Scientist: The target is an acylphosphatase from Bacillales: MVRYHILVTGKVQGVGFRRFTQKQAVNLKIVGWVRNKLDGTVEIEAEGKPQNMNDFITLLWQGPLRAVVDQVQSQPIRGLKGYRRFVIKRNG

The starting antibody Fv, numbered sequentially along each chain, is: VH: QVQLVQSGAEVKKPGSSVKVSCKASGYTLNEYVENWVRQAPGQGLEWMGRIKLFNDRTDYNGKFKGRVTITADKSTSTAYMELSSLRSEDTAVYYCARLDPVRNPLDYWGQGTLVTVSS VL: DIVMTQTPLSLPVTPGEPASISCRSSKSLFIFGGNANLYWYLQKPGQSPQLLIYQSSLRFSGVPDRFSGSGSGTDFTLKISRVEAEDVGVYYCAQMKRHLFTFGGGTKVEIK

Colleague: All structures and binding outcomes here are computed predictions, not measurements.

Scientist: What happens with heavy L99V and light F32Y? The leucine rests against target W61, the phenylalanine against target H5.

Colleague: The variant scores below the starting design, our reference. The tyrosine keeps H5, but the shorter valine no longer reaches W61, which may explain the drop.

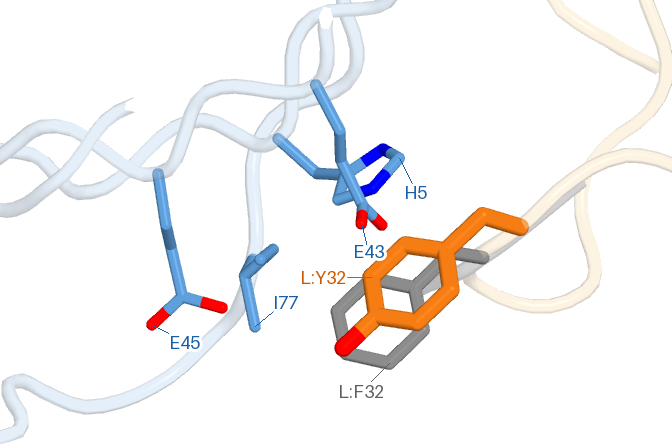
Light F32Y near target H5 and E43, with the old side chain gray, the new one orange and target residues blue. Dashes in these pictures mark polar contacts in a single prediction; the discussion ignores those that don't recur across predictions.

Scientist: Consider heavy L99F, V102T and N104Y with light R98Y. On the target, the leucine touches W61, the valine N54, I57 and S74, the asparagine hydrogen-bonds to V72's backbone, and the arginine forms a salt bridge with D70.

Colleague: Computed binding goes down. The antibody sits differently: the phenylalanine moves to target Q71, the threonine keeps only I57, and neither tyrosine preserves its predecessor's bond. With so much rearranged, no single substitution can be blamed.

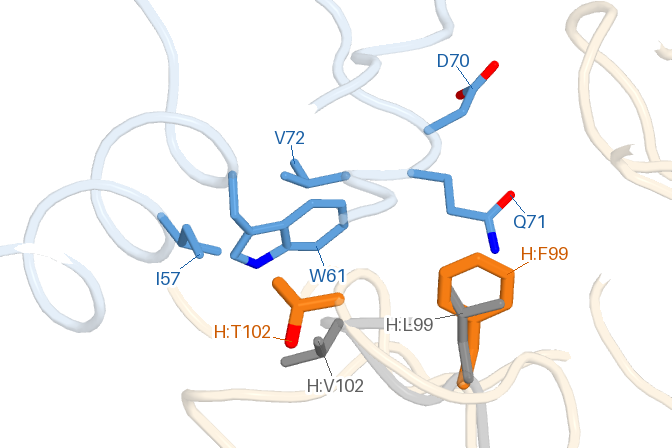
Heavy V102T and L99F near target I57, W61 and Q71, with the old binder laid onto the new pose.

Scientist: And heavy F54Y with light R98L? The phenylalanine lies against target T58 and W61, and the arginine pairs with target D70.

Colleague: It comes out behind in the prediction. The tyrosine retains only W61, and the leucine makes no lasting contact. Either loss could matter.

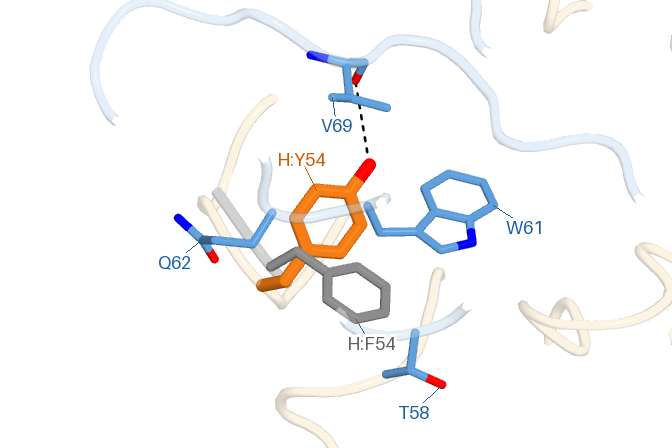
Heavy F54Y beside target T58, W61 and Q62.

Scientist: What about light K97Y and H99V? The lysine has no regular partner, and the histidine grazes target Q71.

Colleague: The pair is predicted to boost binding and becomes the reference. The valine settles against target D70, while the tyrosine only brushes Q71. The antibody repositions, bringing light F30 onto target L7 and Q73 and heavy N104 into a hydrogen bond with Q71, though heavy K52 loses its salt bridge to D70. The benefit may lie in this overall fit.

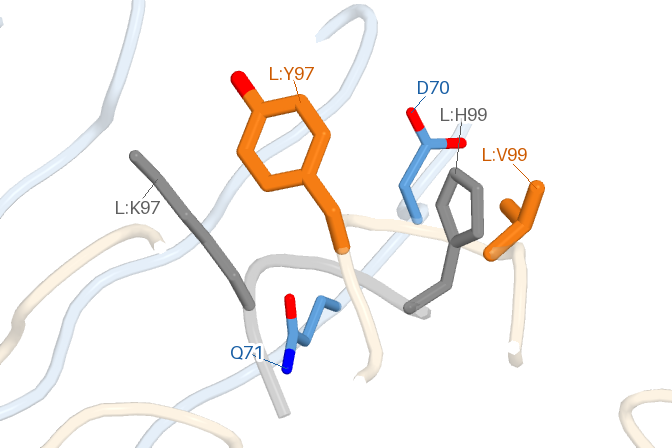
Light H99V and K97Y near target D70 and Q71.

Scientist: How about heavy R50I with light F32Y? The arginine hydrogen-bonds to target D70's backbone, and the phenylalanine now spans target H5 to L7 and Q73 to Q75.

Colleague: That scores far below the reference. Isoleucine cannot donate a side-chain hydrogen bond and loses contact. The tyrosine hydrogen-bonds to H5 but otherwise keeps only Q75, so both the lost bond and the narrower packing may contribute.

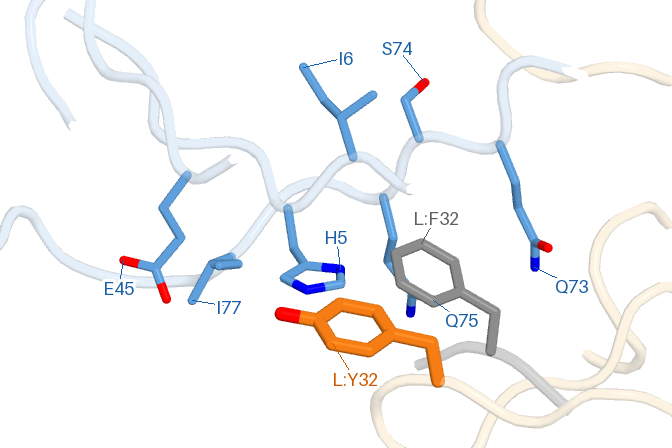
Light F32Y among target H5, I6, Q73 and Q75.

Scientist: Take heavy K52F and light R98F. The lysine bonds to target V69's backbone, while the arginine pairs with target D70 and bonds to Q71 through its own backbone.

Colleague: Computed binding falls. Heavy F52 reaches target W61, but heavy V33 loses it, and light F98 finds no partner. Trading polar bonds for rings seems to add little useful packing here.

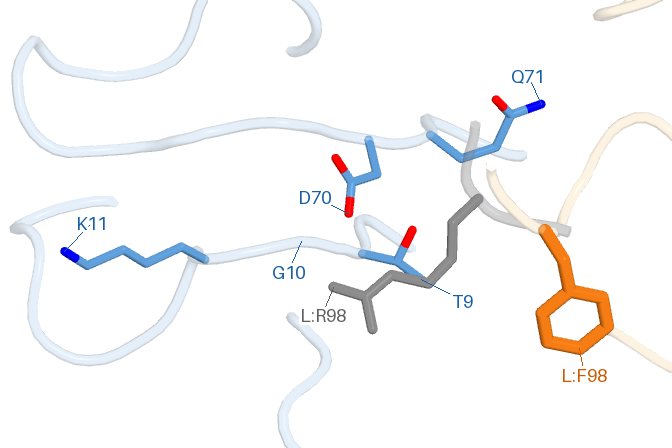
Light R98F near target D70 and Q71.

Scientist: Suppose those light residues, F32 across the target's H5 and Q73 strands and R98 at its D70 and Q71, become F32P and R98Q.

Colleague: The variant falls behind in the prediction. Proline holds only target H5, through packing and a backbone bond, and glutamine just skims Q73. Light F30 also leaves target L7 and Q73, so the light chain's smaller footprint may be responsible.

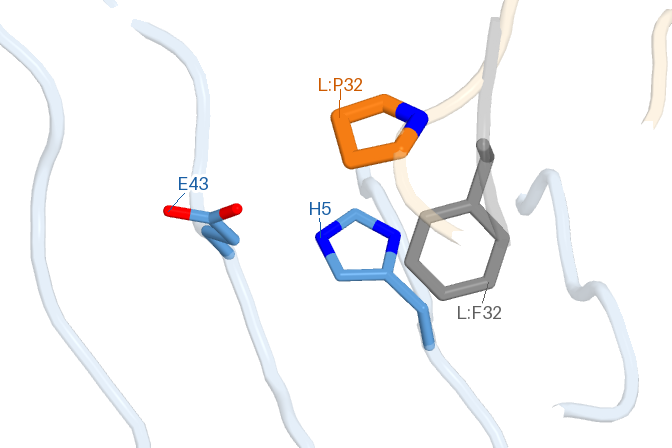
Light F32P near target H5 and E43, with the old binder laid onto the new pose.

Scientist: What of heavy R50D and P101V? The arginine bonds to target D70's backbone, and the proline lies against target W61 with a backbone hydrogen bond.

Colleague: They are predicted to diminish binding sharply. Valine preserves both W61 interactions, whereas aspartate makes no contact and heavy K52 loses target V69. Replacing a long positive donor with a short acid near D70 is the likelier cause.

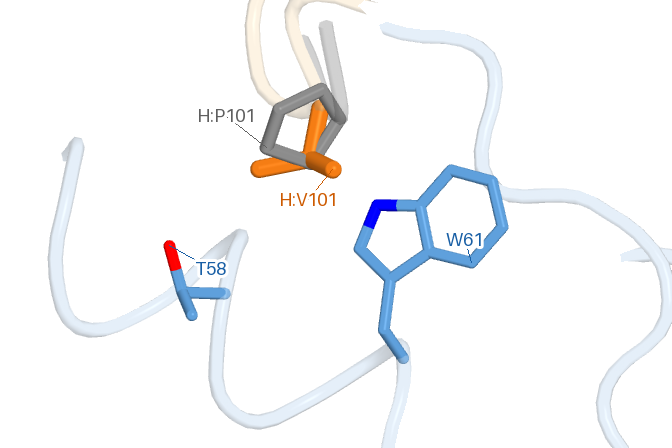
Heavy P101V beside target T58 and W61.

Scientist: Then heavy R50T with light F30W, Q55G and V99D? On the target, the arginine bonds to D70's backbone, the phenylalanine covers L7 and Q73, the glutamine bonds to Q75, and the valine touches D70.

Colleague: Computed binding goes down steeply. Tryptophan adds target T9, but threonine loses contact and glycine hardly reaches Q75. The new aspartate sits close to D70, so repulsion probably compounds the lost hydrogen bonds.

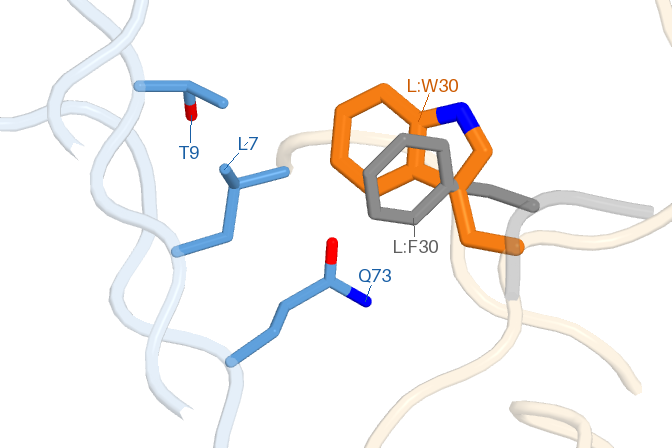
Light F30W near target L7, T9 and Q73, with the old binder laid onto the new pose.

Scientist: How do heavy P101L and light I31L, M96N and R98E fare? The proline contacts target W61, the isoleucine nothing consistently, the methionine target Q71, and the arginine target D70 and Q71.

Colleague: They come out ahead in the prediction, and this variant becomes the reference. Heavy L101 keeps W61 and adds target T58. Light L31 covers target L7 and Q73 in place of light F30, and light N96 hydrogen-bonds to Q71 and, through its backbone, Q73. The glutamate only grazes Q71, so the D70 salt bridge is dispensable here. Added packing and bonding plausibly compensate, though no substitution is isolated.

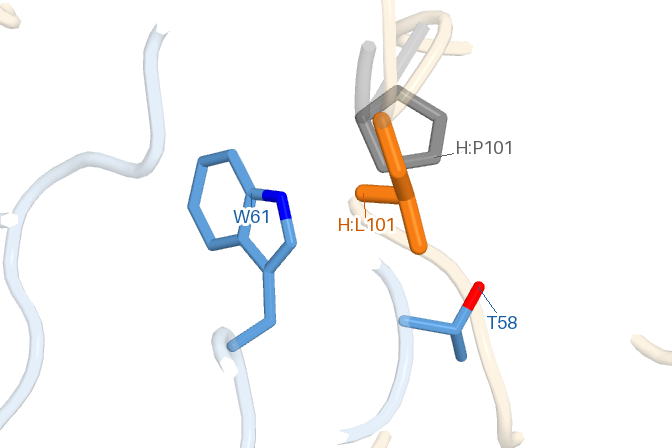
Heavy P101L beside target T58 and W61.

Scientist: From there, what about light F32P and E98G? The phenylalanine covers target H5, I6 and L7, and the glutamate brushes target Q71.

Colleague: This scores below the reference. Proline keeps H5, and the new residues form backbone bonds to target Q75 and Q71, respectively. However, light N96 loses target Q73 and light V99 loses Q71, perhaps because glycine loosens their loop.

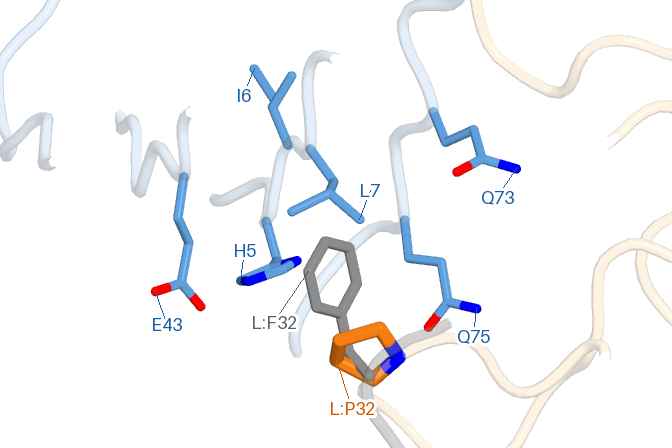
Light F32P among target H5, I6, L7 and Q75.

Scientist: And light F32P with S56G, L58K and Y97L? The phenylalanine covers the same stretch, the serine has no partner, the leucine skims target P76, and the tyrosine's backbone bonds to target Q73.

Colleague: Computed binding is about unchanged, so the reference stays. Proline touches target H5 and L7, glycine and lysine remain peripheral, and the new leucine keeps the Q73 bond. That bond uses the backbone, which probably lets the side chain vary.

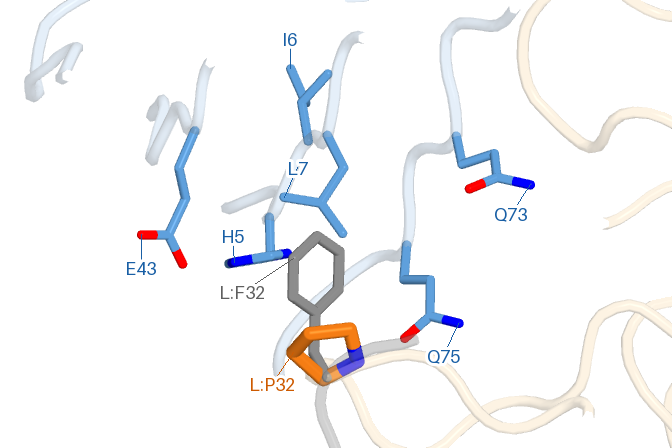
Light F32P near target H5, L7 and Q73.

Scientist: Consider heavy V33A and R50N. The valine touches target W61, and the arginine bonds to target D70's backbone.

Colleague: They are predicted to diminish binding. Neither replacement holds the target, and heavy K52 and L101 lose target V69 and T58, respectively. Asparagine can donate a hydrogen bond but, like the alanine, is probably too short.

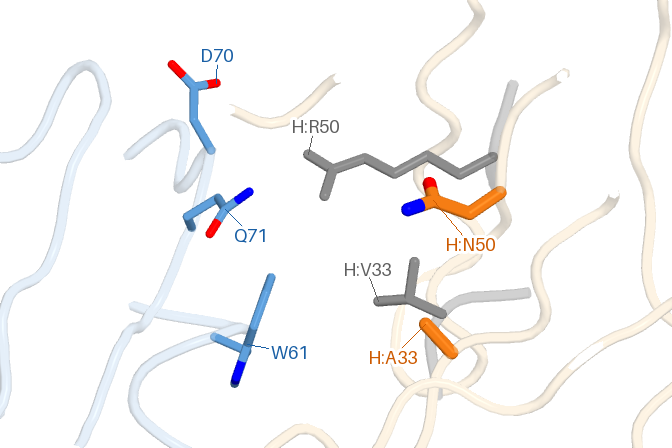
Heavy R50N and V33A near target W61, D70 and Q71.

Scientist: What about heavy N104R with light F32P? The asparagine bonds to target V72's backbone and touches Q73, while the phenylalanine covers target H5 to L7.

Colleague: The variant lands far behind in the prediction. Arginine finds no partner, and heavy V102 and light N96 and V99 shed contacts. Proline keeps H5 and L7, as it does in the variant that scores level, so I suspect the arginine is too long for the asparagine's place.

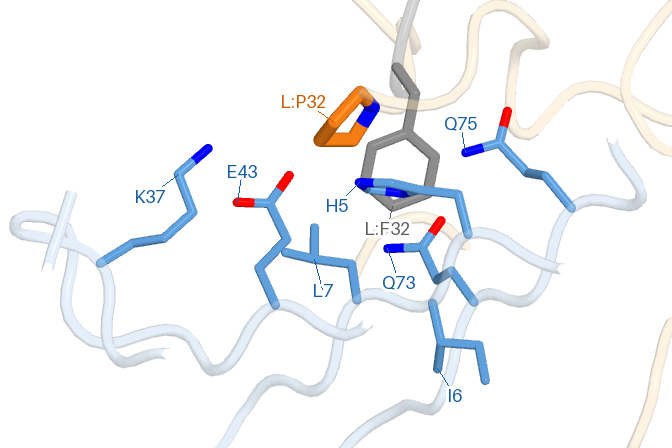
Light F32P among target H5, I6 and L7.

Scientist: And heavy L29F with light G33A? Neither original residue holds any contact with the target.

Colleague: Computed binding goes up, and both enter the reference. Neither new residue engages the target, and heavy V102 loses target N54, so contacts do not explain the gain. Better support for the loops is one possibility.

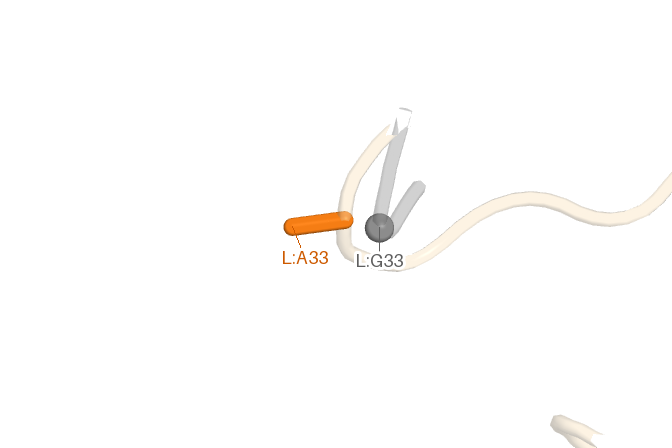
Light G33A, with no target residue close enough to be drawn.

Scientist: How about heavy R103L and light Y97M? The arginine hydrogen-bonds to target Y4, and the tyrosine's backbone to target Q73.

Colleague: They score about level with the reference, which stands. Methionine keeps the backbone bond, while leucine only brushes target Y4, S74 and P76. The Y4 bond apparently contributes little.

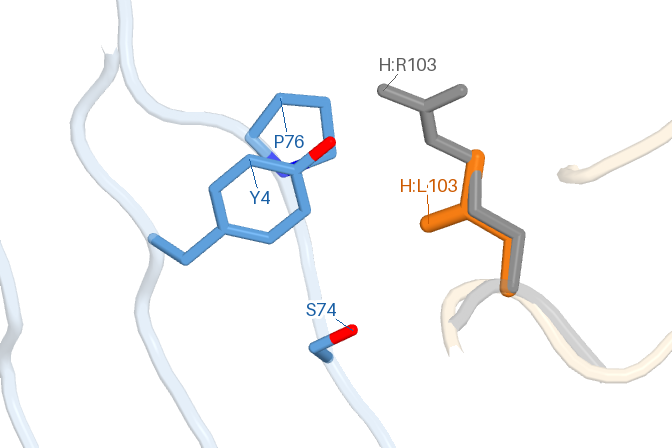
Heavy R103L near target Y4, S74 and P76.

Scientist: And heavy F54W with light F32P? The heavy phenylalanine lies against target W61 and Q62, the light one against target H5 to L7 and Q75.

Colleague: Predicted binding hardly moves, and neither is kept. Tryptophan preserves both contacts. Proline retains only H5, but light A33 picks up Q75, possibly offsetting this and the contacts lost at target Q73 and S74.

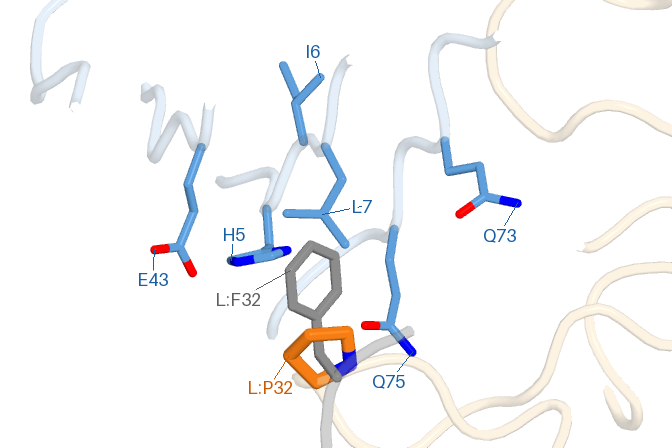
Light F32P near target H5, L7 and Q75.

Scientist: Which design is best overall?

Colleague: The one carrying heavy L29F and P101L with light I31L, G33A, M96N, K97Y, R98E and H99V. It scores far above the start, with a confidently predicted interface: VH: QVQLVQSGAEVKKPGSSVKVSCKASGYTFNEYVENWVRQAPGQGLEWMGRIKLFNDRTDYNGKFKGRVTITADKSTSTAYMELSSLRSEDTAVYYCARLDLVRNPLDYWGQGTLVTVSS VL: DIVMTQTPLSLPVTPGEPASISCRSSKSLFLFAGNANLYWYLQKPGQSPQLLIYQSSLRFSGVPDRFSGSGSGTDFTLKISRVEAEDVGVYYCAQNYEVLFTFGGGTKVEIK

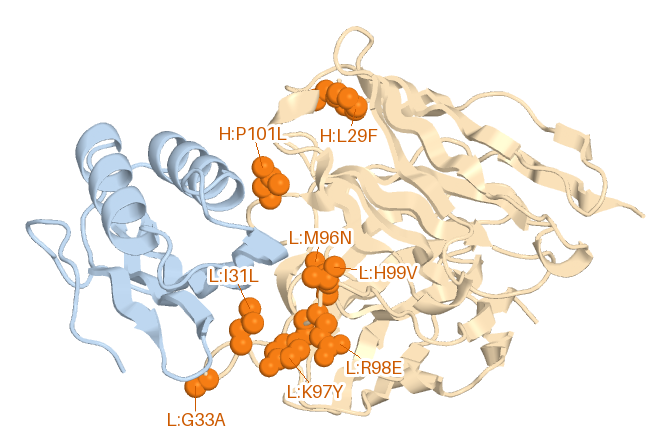
The final complex, with the target pale blue, the binder pale orange and side chains that differ from the start as orange spheres.

Scientist: What does this target want from a binder?

Colleague: The predictions favor nonpolar cover for the target's helical W61 and T58, supplied by heavy V33, L99, L101 and an aromatic at heavy 54. Along the target strand from V69 to Q75, they favor hydrogen bonds from long, positive heavy R50 and K52, compact heavy N104 and light N96, and the backbone of heavy V102 and light 97. Light L31 and F32 suit the surface around target H5 and L7, and uncharged light V99 suits D70. Heavy F29 and light A33 help as a pair without direct contact.

They disfavor shortening heavy R50, enlarging heavy N104, shrinking the side chains around target W61, or putting an acid at light 99 beside target D70, although each is seen only alongside other substitutions. Heavy 103 and light 97 appear tolerant, and proline at light 32 is sometimes accepted but is never part of a predicted gain.